Target, an Enterococcus DUF1617 family protein: MQIKIKNKEIMCAISFLRNIVAKGKTSLARSQAIVLLERKEKEFTDDRKLIIEEYAEKDSEGKTITNDDGTYKLTPEGNQNAGKAITELLEEDAVIQYGEYTSKFNDLEKFLNEYDGDVSGDDAQGFFALVTAFENKEDK

Starting minibinder, 71 residues: GLNFKKFSLPNVSKAFQKFLKEKLGMKGPPFIFLDEEAEKKHAIAFVEYLKEKKEKGEMEEAEELLKIVLN

The predicted pose of the binder on its target:
């Protein structure tokens, strides 16, 4: 069993899950979902850093160069290309394979489908992303 | 205190990028890529900027952004 969530929505989903109040088994399911989402957030952050470092100018020792203001030094073309690649990465799906946690994720899905609390801003985006991800879940 | 993880939230990140460009004059067209140490330093400066704007009533979203990043 797996769900897909766009990289740009992972932190919104984590934020929503952290801000809701859940009891017992639902709280365990929430905590497990946060653990898996945090792993995907780290993978995204690492990939983003690799993209920046690929386009950043290097010194004679092969280390990335930073400007005085702390920005990575990129040519205008490198900046454009890094930005386009990161924009595409943000739109890619993070796949959460939760096979051994299927019972917990079923509990969480039910809770989310029944959730009627107020949500707004980034948390509302996170809530919508999770509901949509579960609606489109795949057997694997 | 200041929660740096909140800067990954889309609305916070967008406002922070605007601050970097418009108030700190950072030039990285069209994108600004900071190292981790500089990002933390400028995040602190952004919080100070938001406090000033809230006090002067010059930015409607300042109070909400402060609640998010300081919680």
């Amino acid at each position: 069993m797996q769900i897909k969530i766009k990289n740009k929505e992972i932190m919104c989903a984590i934020s929503f899950l952290r801000n809701i109040v859940a009891k017992g088994k639902t709280s365990l399911a929430r905590s497990q979902a946060i653990v898996l989402l945090e792993r995907k957030e780290k993978e995204f952050t690492d990939d983003r850093k690799l993209i920046i470092e690929e386009y950043a100018e290097k010194d004679s020792e092969g280390k990335t160069i930073t400007n005085d203001d702390g920005t990575y030094k990129l040519t205008p073309e490198g900046n454009q290309n890094a930005g386009k690649a990161i924009t595409e990465l943000l739109e890619e799906d993070a796949v959460i394979q939760y096979g051994e946690y299927t019972s917990k994720f079923n509990d969480l899905e039910k809770f989310l489908n029944e959730y009627d609390g107020d949500v707004s801003g980034d948390d509302a985006q996170g809530f919508f992303a999770l509901v949509t991800a579960f609606e489109n879940k795949e057997d694997k | 205190g200041l929660n740096f993880k909140k800067f990954s939230l889309p609305n916070v990140s967008k406002a922070f990028q605007k601050f970097l460009k418009e108030k700190l004059g950072m030039k990285g067209p069209p994108f600004i890529f900071l190292d981790e140490e500089a990002e933390k330093k400028h995040a602190i400066a952004f919080v100070e900027y938001l406090k000033e704007k809230k006090e002067k009533g010059e930015m409607e979203e300042a109070e909400e952004l402060l609640k998010i990043v300081l919680n």

The site has two patches. At one, binder residues 8 to 11 meet target Met11, Cys12 and Asp122. At the other, a binder loop pairs its backbone with target Gly70 and Tyr72 and sets Phe33 among target Ile52, Tyr72, Leu74, Ala82 and Ile86.

All structures and binding effects here are computed, not measured. Each design edits the running best and is compared with it; edits carry forward only where stated.

## Design 1

Does valine in place of Ile32, with arginine in place of Ala38, strengthen, weaken or preserve binding?

Prediction: Weakens it greatly.

No reliable pose emerges. Ile32 only grazed target Thr71, while Ala38 lay against target Gly70. Arginine may be too large there, though neither edit is tested alone.

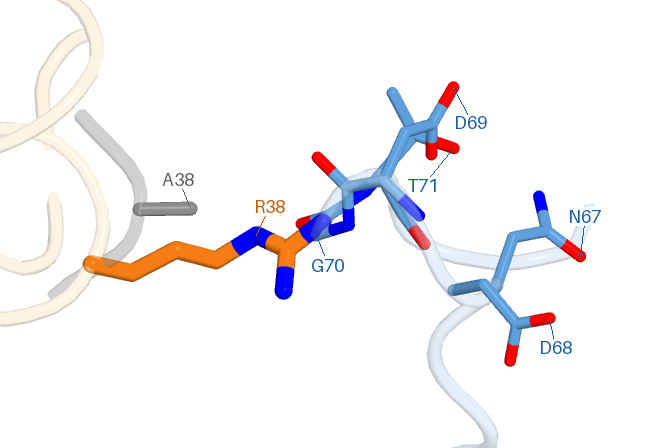
Arginine in place of Ala38, overlaid on the earlier pose near target Asp69 and Gly70 (old side chain gray, new orange, target blue). In every panel, a dashed line is a polar contact in that particular model; a bond that most other predictions lack is treated as absent in the text.

## Design 2

With alanine in place of Phe31 and leucine in place of Phe33, does the binder become less sticky?

Prediction: Yes, far less sticky.

Phe31 lay against target Asn79 and Gly83, and Phe33 occupied the hydrophobic pocket around target Ile52. The smaller replacements probably bury too little surface, and the binder's placement becomes uncertain.

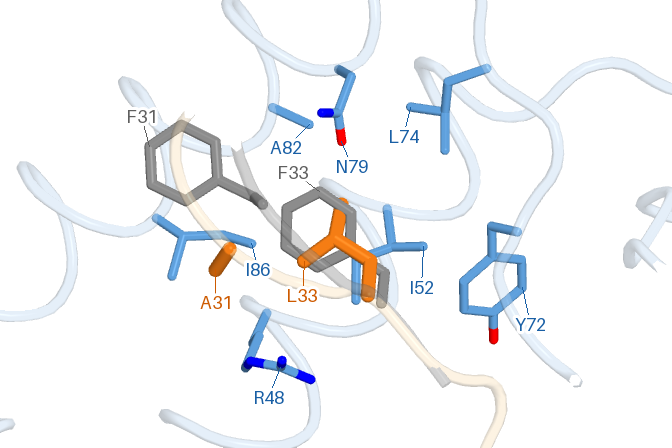
Alanine and leucine in place of Phe31 and Phe33, near target Ile52 and Asn79.

## Design 3

Does tyrosine in place of Lys5, with threonine in place of Asp35, push affinity up or down?

Prediction: Up. Both edits enter the running best.

Lys5 put a positive charge beside target Arg18. Tyrosine instead hydrogen-bonds to that arginine and rests against it and target Met11. Thr35 keeps the backbone bond to target Gly70. Relieving repulsion plausibly helps, but either edit could be responsible.

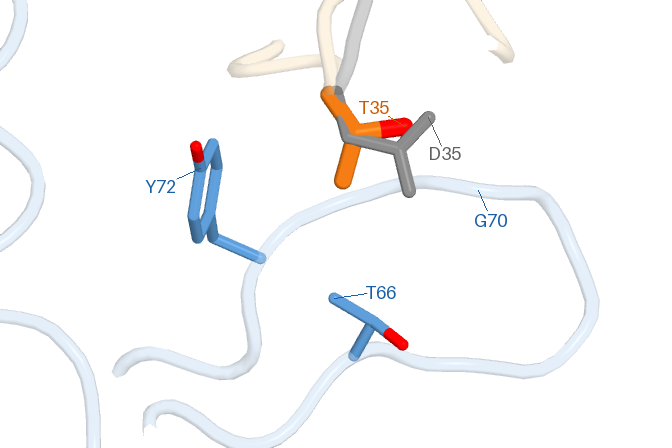
Threonine in place of Asp35, near target Thr66, Gly70 and Tyr72.

## Design 4

With isoleucine in place of Tyr5 and histidine in place of Phe31, would binding suffer?

Prediction: No, it would hold roughly steady.

Ile5 keeps target Met11 but loses Arg18. His31 retains target Asn79 and Gly83 but loses Gln80. The lost contacts seem dispensable, unless the edits offset each other.

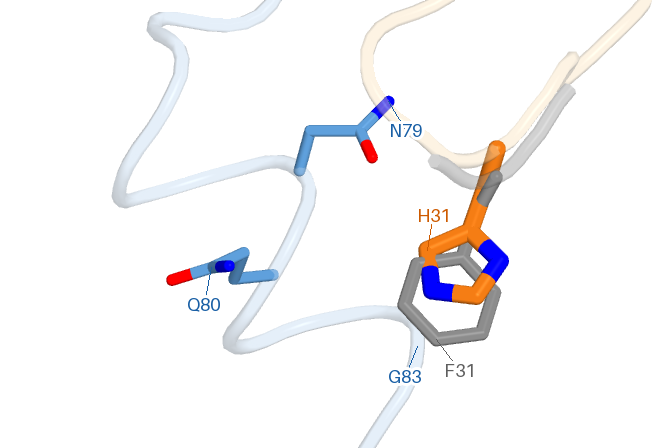
Histidine in place of Phe31, near target Asn79, Gln80 and Gly83.

## Design 5

Does glutamate in place of Phe33, with arginine in place of Ala38, strengthen, weaken or preserve binding?

Prediction: Weakens it severely.

The binder has no dependable placement. Burying glutamate in the hydrophobic pocket would be costly, and arginine may again crowd target Gly70.

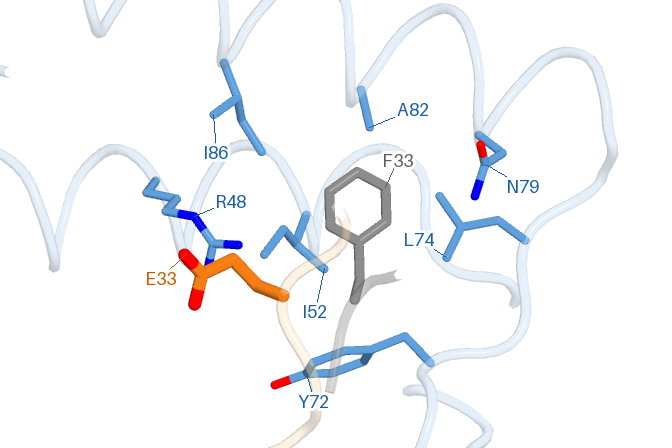
Glutamate in place of Phe33, overlaid on the earlier pose near target Ile52 and Leu74.

## Design 6

With tyrosine in place of Pro10 and leucine in place of Phe31, is the binder less sticky?

Prediction: Yes, less sticky.

Pro10 nestled against target Cys12 and Asp122; tyrosine finds no lasting partner. Leu31 keeps the backbone bond to target Asn79 but loses the ring's packing, and the binder shifts.

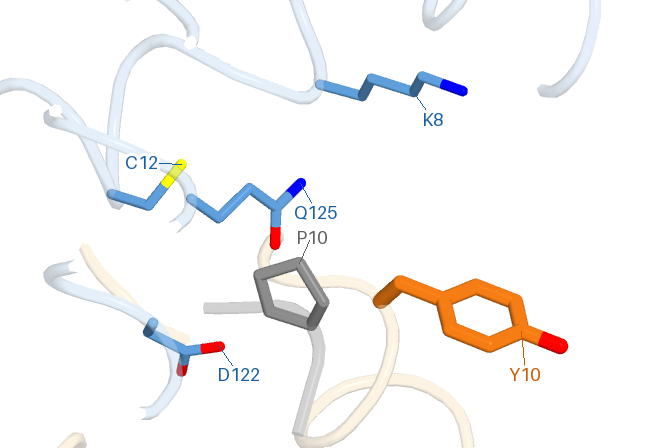
Tyrosine in place of Pro10, near target Cys12 and Asp122.

## Design 7

Does tyrosine in place of Phe33, with histidine in place of Asn71, move affinity up or down?

Prediction: Down.

Tyr33 gains a hydrogen bond to target Gly83's backbone but loses packing against Leu74 and Asn79, and binder Phe31 loses packing too. His71 only brushes target Asn19. The pocket may accommodate the added hydroxyl poorly.

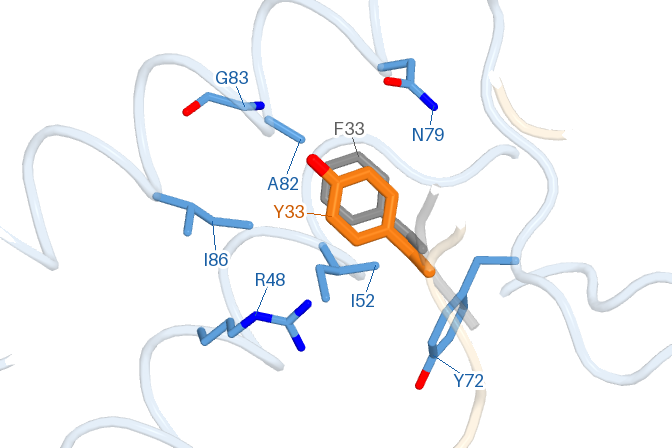
Tyrosine in place of Phe33, near target Ile52, Gly83 and Ile86.

## Design 8

Would binding suffer with serine in place of Tyr5?

Prediction: No, it would improve. Ser5 joins the running best.

Serine only skims target Met11 and Arg18, giving up tyrosine's packing and hydrogen bond. The contacts do not explain this gain.

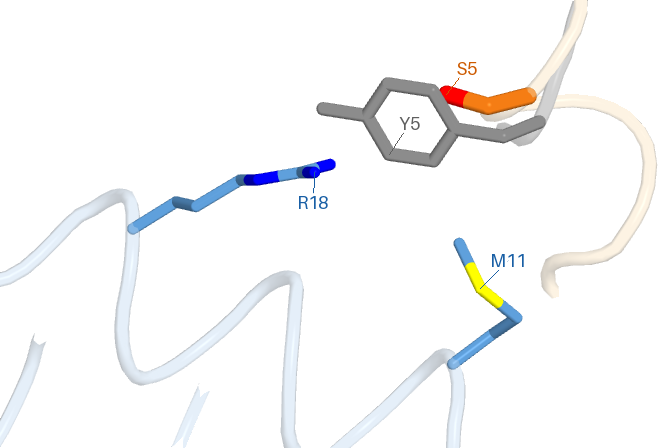
Serine in place of Tyr5, near target Met11 and Arg18.

## Design 9

Does phenylalanine in place of Ser8, with arginine in place of Pro29, strengthen, weaken or preserve binding?

Prediction: Weakens it.

Ser8 sat against target Met11, which phenylalanine merely grazes, perhaps because the ring cannot fit. Arg29, like the proline, makes only glancing contact here.

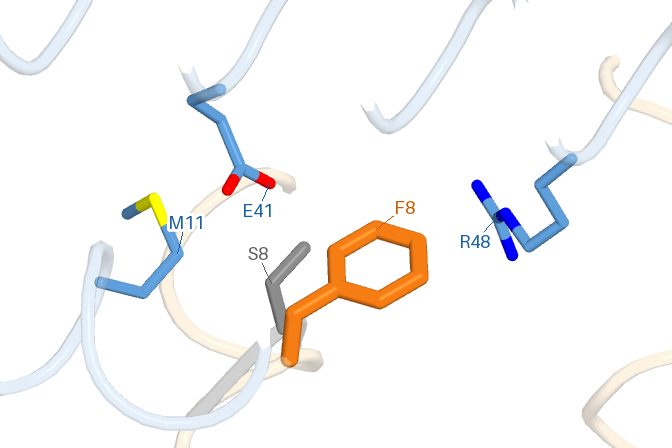
Phenylalanine in place of Ser8, near target Met11 and Arg48.

## Design 10

With asparagine in place of Pro30, does the binder become less sticky?

Prediction: Yes, less sticky.

Proline hardly touched target Asn79 and Gln80, whereas asparagine hydrogen-bonds to Gln80. Proline's stiffening of the loop may be worth more than that bond.

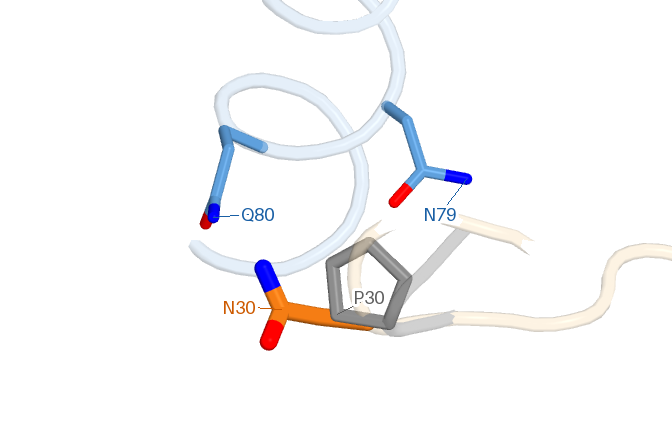
Asparagine in place of Pro30, near target Asn79 and Gln80.

## Design 11

Does serine in place of Pro10 push affinity up or down?

Prediction: Far down.

Serine loses proline's contacts with target Cys12 and Asp122, and binder Asn11 loses its backbone bond to that aspartate. Proline probably both fits this surface and steadies the start of its helix.

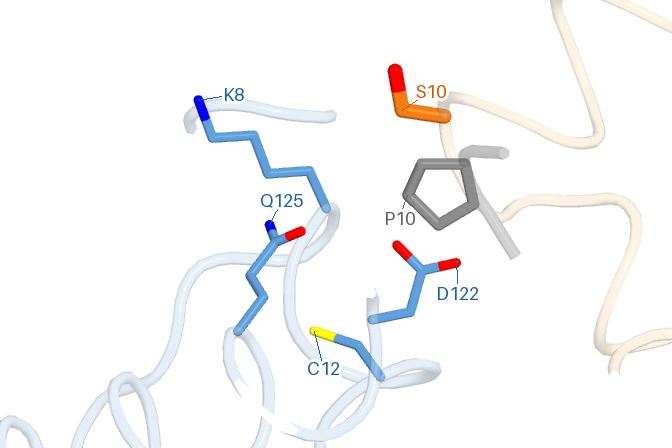
Serine in place of Pro10, near target Cys12 and Asp122.

## Design 12

With arginine in place of Pro29 and asparagine in place of Phe31, would binding suffer?

Prediction: No, it would improve. The running best takes both edits.

Where proline made little contact, Arg29 forms a salt bridge with target Asp69 and a hydrogen bond to Thr71. Asn31 trades ring packing for additional hydrogen bonds to target Asn79. Arginine made no such bridge in design 9, so these edits may cooperate.

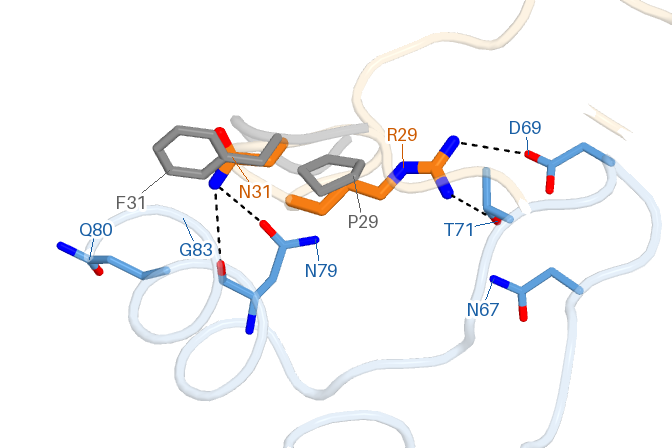
Arginine and asparagine in place of Pro29 and Phe31, near target Asp69, Thr71 and Asn79.

## Design 13

Does phenylalanine in place of Leu9, with glutamine in place of Leu34, strengthen, weaken or preserve binding?

Prediction: Weakens it.

Phe9 loses target Cys12, and binder Asn11 loses its backbone bond to target Asp122. Gln34 only brushes target Thr71, where leucine rested. Both patches appear to loosen.

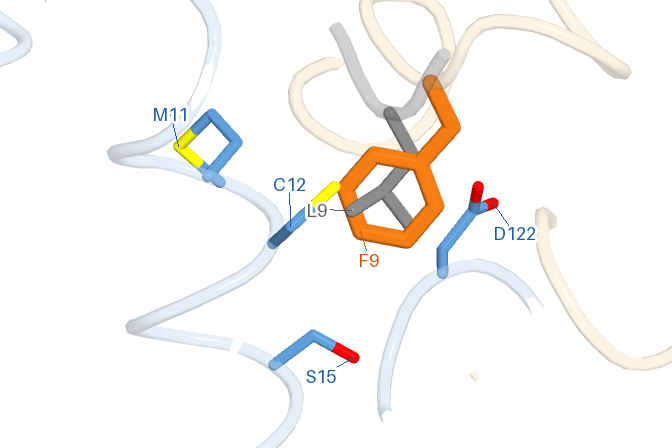
Phenylalanine in place of Leu9, near target Met11, Cys12 and Ser15.

## Design 14

With glycine in place of Pro10 and lysine in place of Arg29, is the binder less sticky?

Prediction: Yes, much less sticky.

Glycine makes a backbone bond to target Asp122 but loses proline's packing. Lysine, though still positive, holds neither target Asp69 nor Thr71, suggesting that arginine's forked, hydrogen-bonding tip matters.

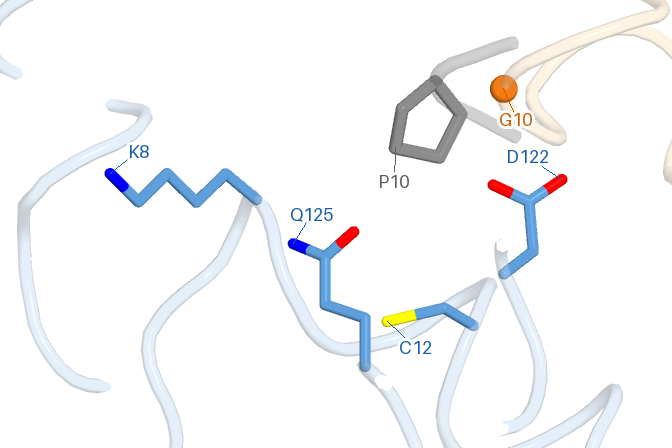
Glycine in place of Pro10, near target Cys12 and Asp122.

## Design 15

Does asparagine in place of Phe33, with glycine in place of Thr35, send affinity up or down?

Prediction: Sharply down.

No trustworthy pose remains. Small, polar asparagine probably suits the pocket poorly, while glycine removes the side chain that met target Thr66 and Tyr72 and may slacken the loop.

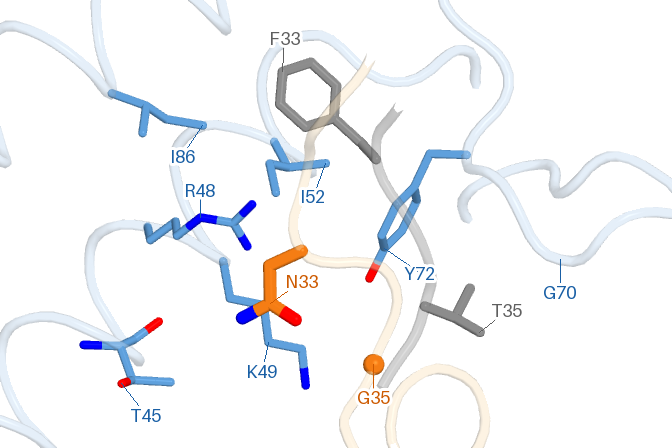
Asparagine and glycine in place of Phe33 and Thr35, overlaid on the earlier pose near target Ile52 and Tyr72.

## Design 16

With tyrosine in place of Leu9 and asparagine in place of Phe33, would binding suffer?

Prediction: Yes, badly.

Leu9 lay against target Met11, Cys12, Ser15 and Asp122, and Phe33 filled the pocket. Changing both likely disturbs a hydrophobic anchor in each patch, leaving the pose unresolved.

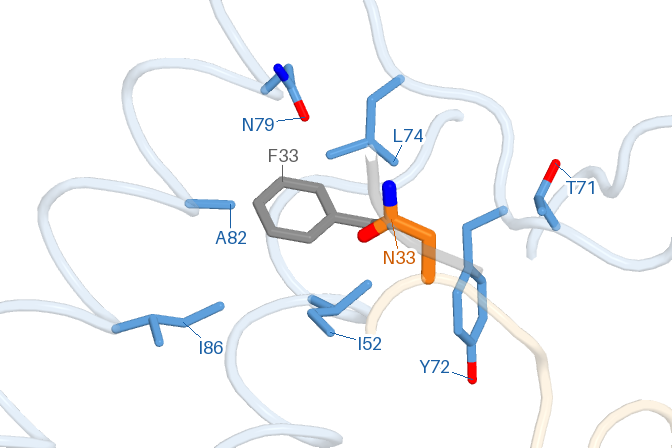
Asparagine in place of Phe33, near target Ile52, Leu74 and Ile86.

## Design 17

Does arginine in place of Asn31 strengthen, weaken or preserve binding?

Prediction: Weakens it greatly.

The hydrogen bonds to target Asn79 vanish and the binder shifts, perhaps because arginine is too long here. A new salt bridge from binder Lys14 to target Asp122 does not compensate.

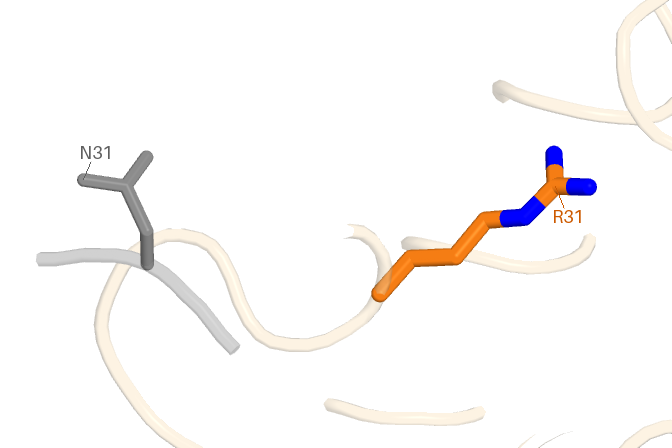
Arginine in place of Asn31, with the old binder overlaid on the new pose.

## Design 18

With tyrosine in place of Arg29, does the binder become less sticky?

Prediction: Yes, less sticky.

Uncharged tyrosine loses the salt bridge to target Asp69 and the bond to Thr71, and only skims target Pro76, Asn79 and Gln80.

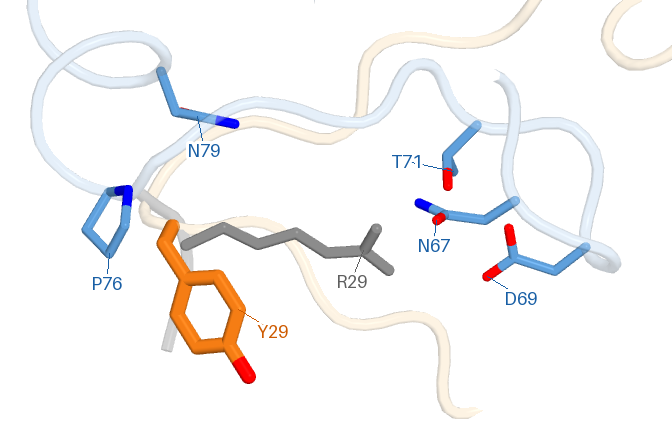
Tyrosine in place of Arg29, near target Asp69, Thr71 and Pro76.

## What the predictions favor

The overall best is design 12, predicted to bind far better than the start. It carries serine in place of Lys5, arginine in place of Pro29, asparagine in place of Phe31 and threonine in place of Asp35.

Final sequence: GLNFSKFSLPNVSKAFQKFLKEKLGMKGRPNIFLTEEAEKKHAIAFVEYLKEKKEKGEMEEAEELLKIVLN

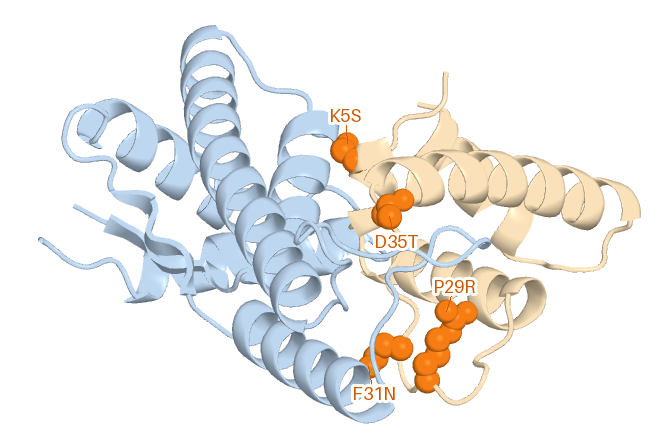
The final complex, with the target pale blue, the binder pale orange and side chains changed from the start as orange spheres.

At the first patch, the predictions favor small Ser8, aliphatic Leu9 and rigid Pro10 against target Met11 and Cys12, with binder Asn11 hydrogen-bonded to target Asp122. At binder position 5, small, neutral serine is preferred.

At the second, they favor Phe33 in the hydrophobic pocket and a loop that keeps Pro30 and its backbone pairing with target Gly70 and Tyr72. Binder Arg29 and Asn31, gained together, supply a positive charge for target Asp69 and a short amide for target Asn79.

The predictions argue against replacing Pro10 or Pro30, placing arginine at 31, or giving up Arg29. On the less certain evidence of paired edits, they also disfavor bulkier residues at 8, 9 and 38, and anything smaller or more polar than phenylalanine at 33.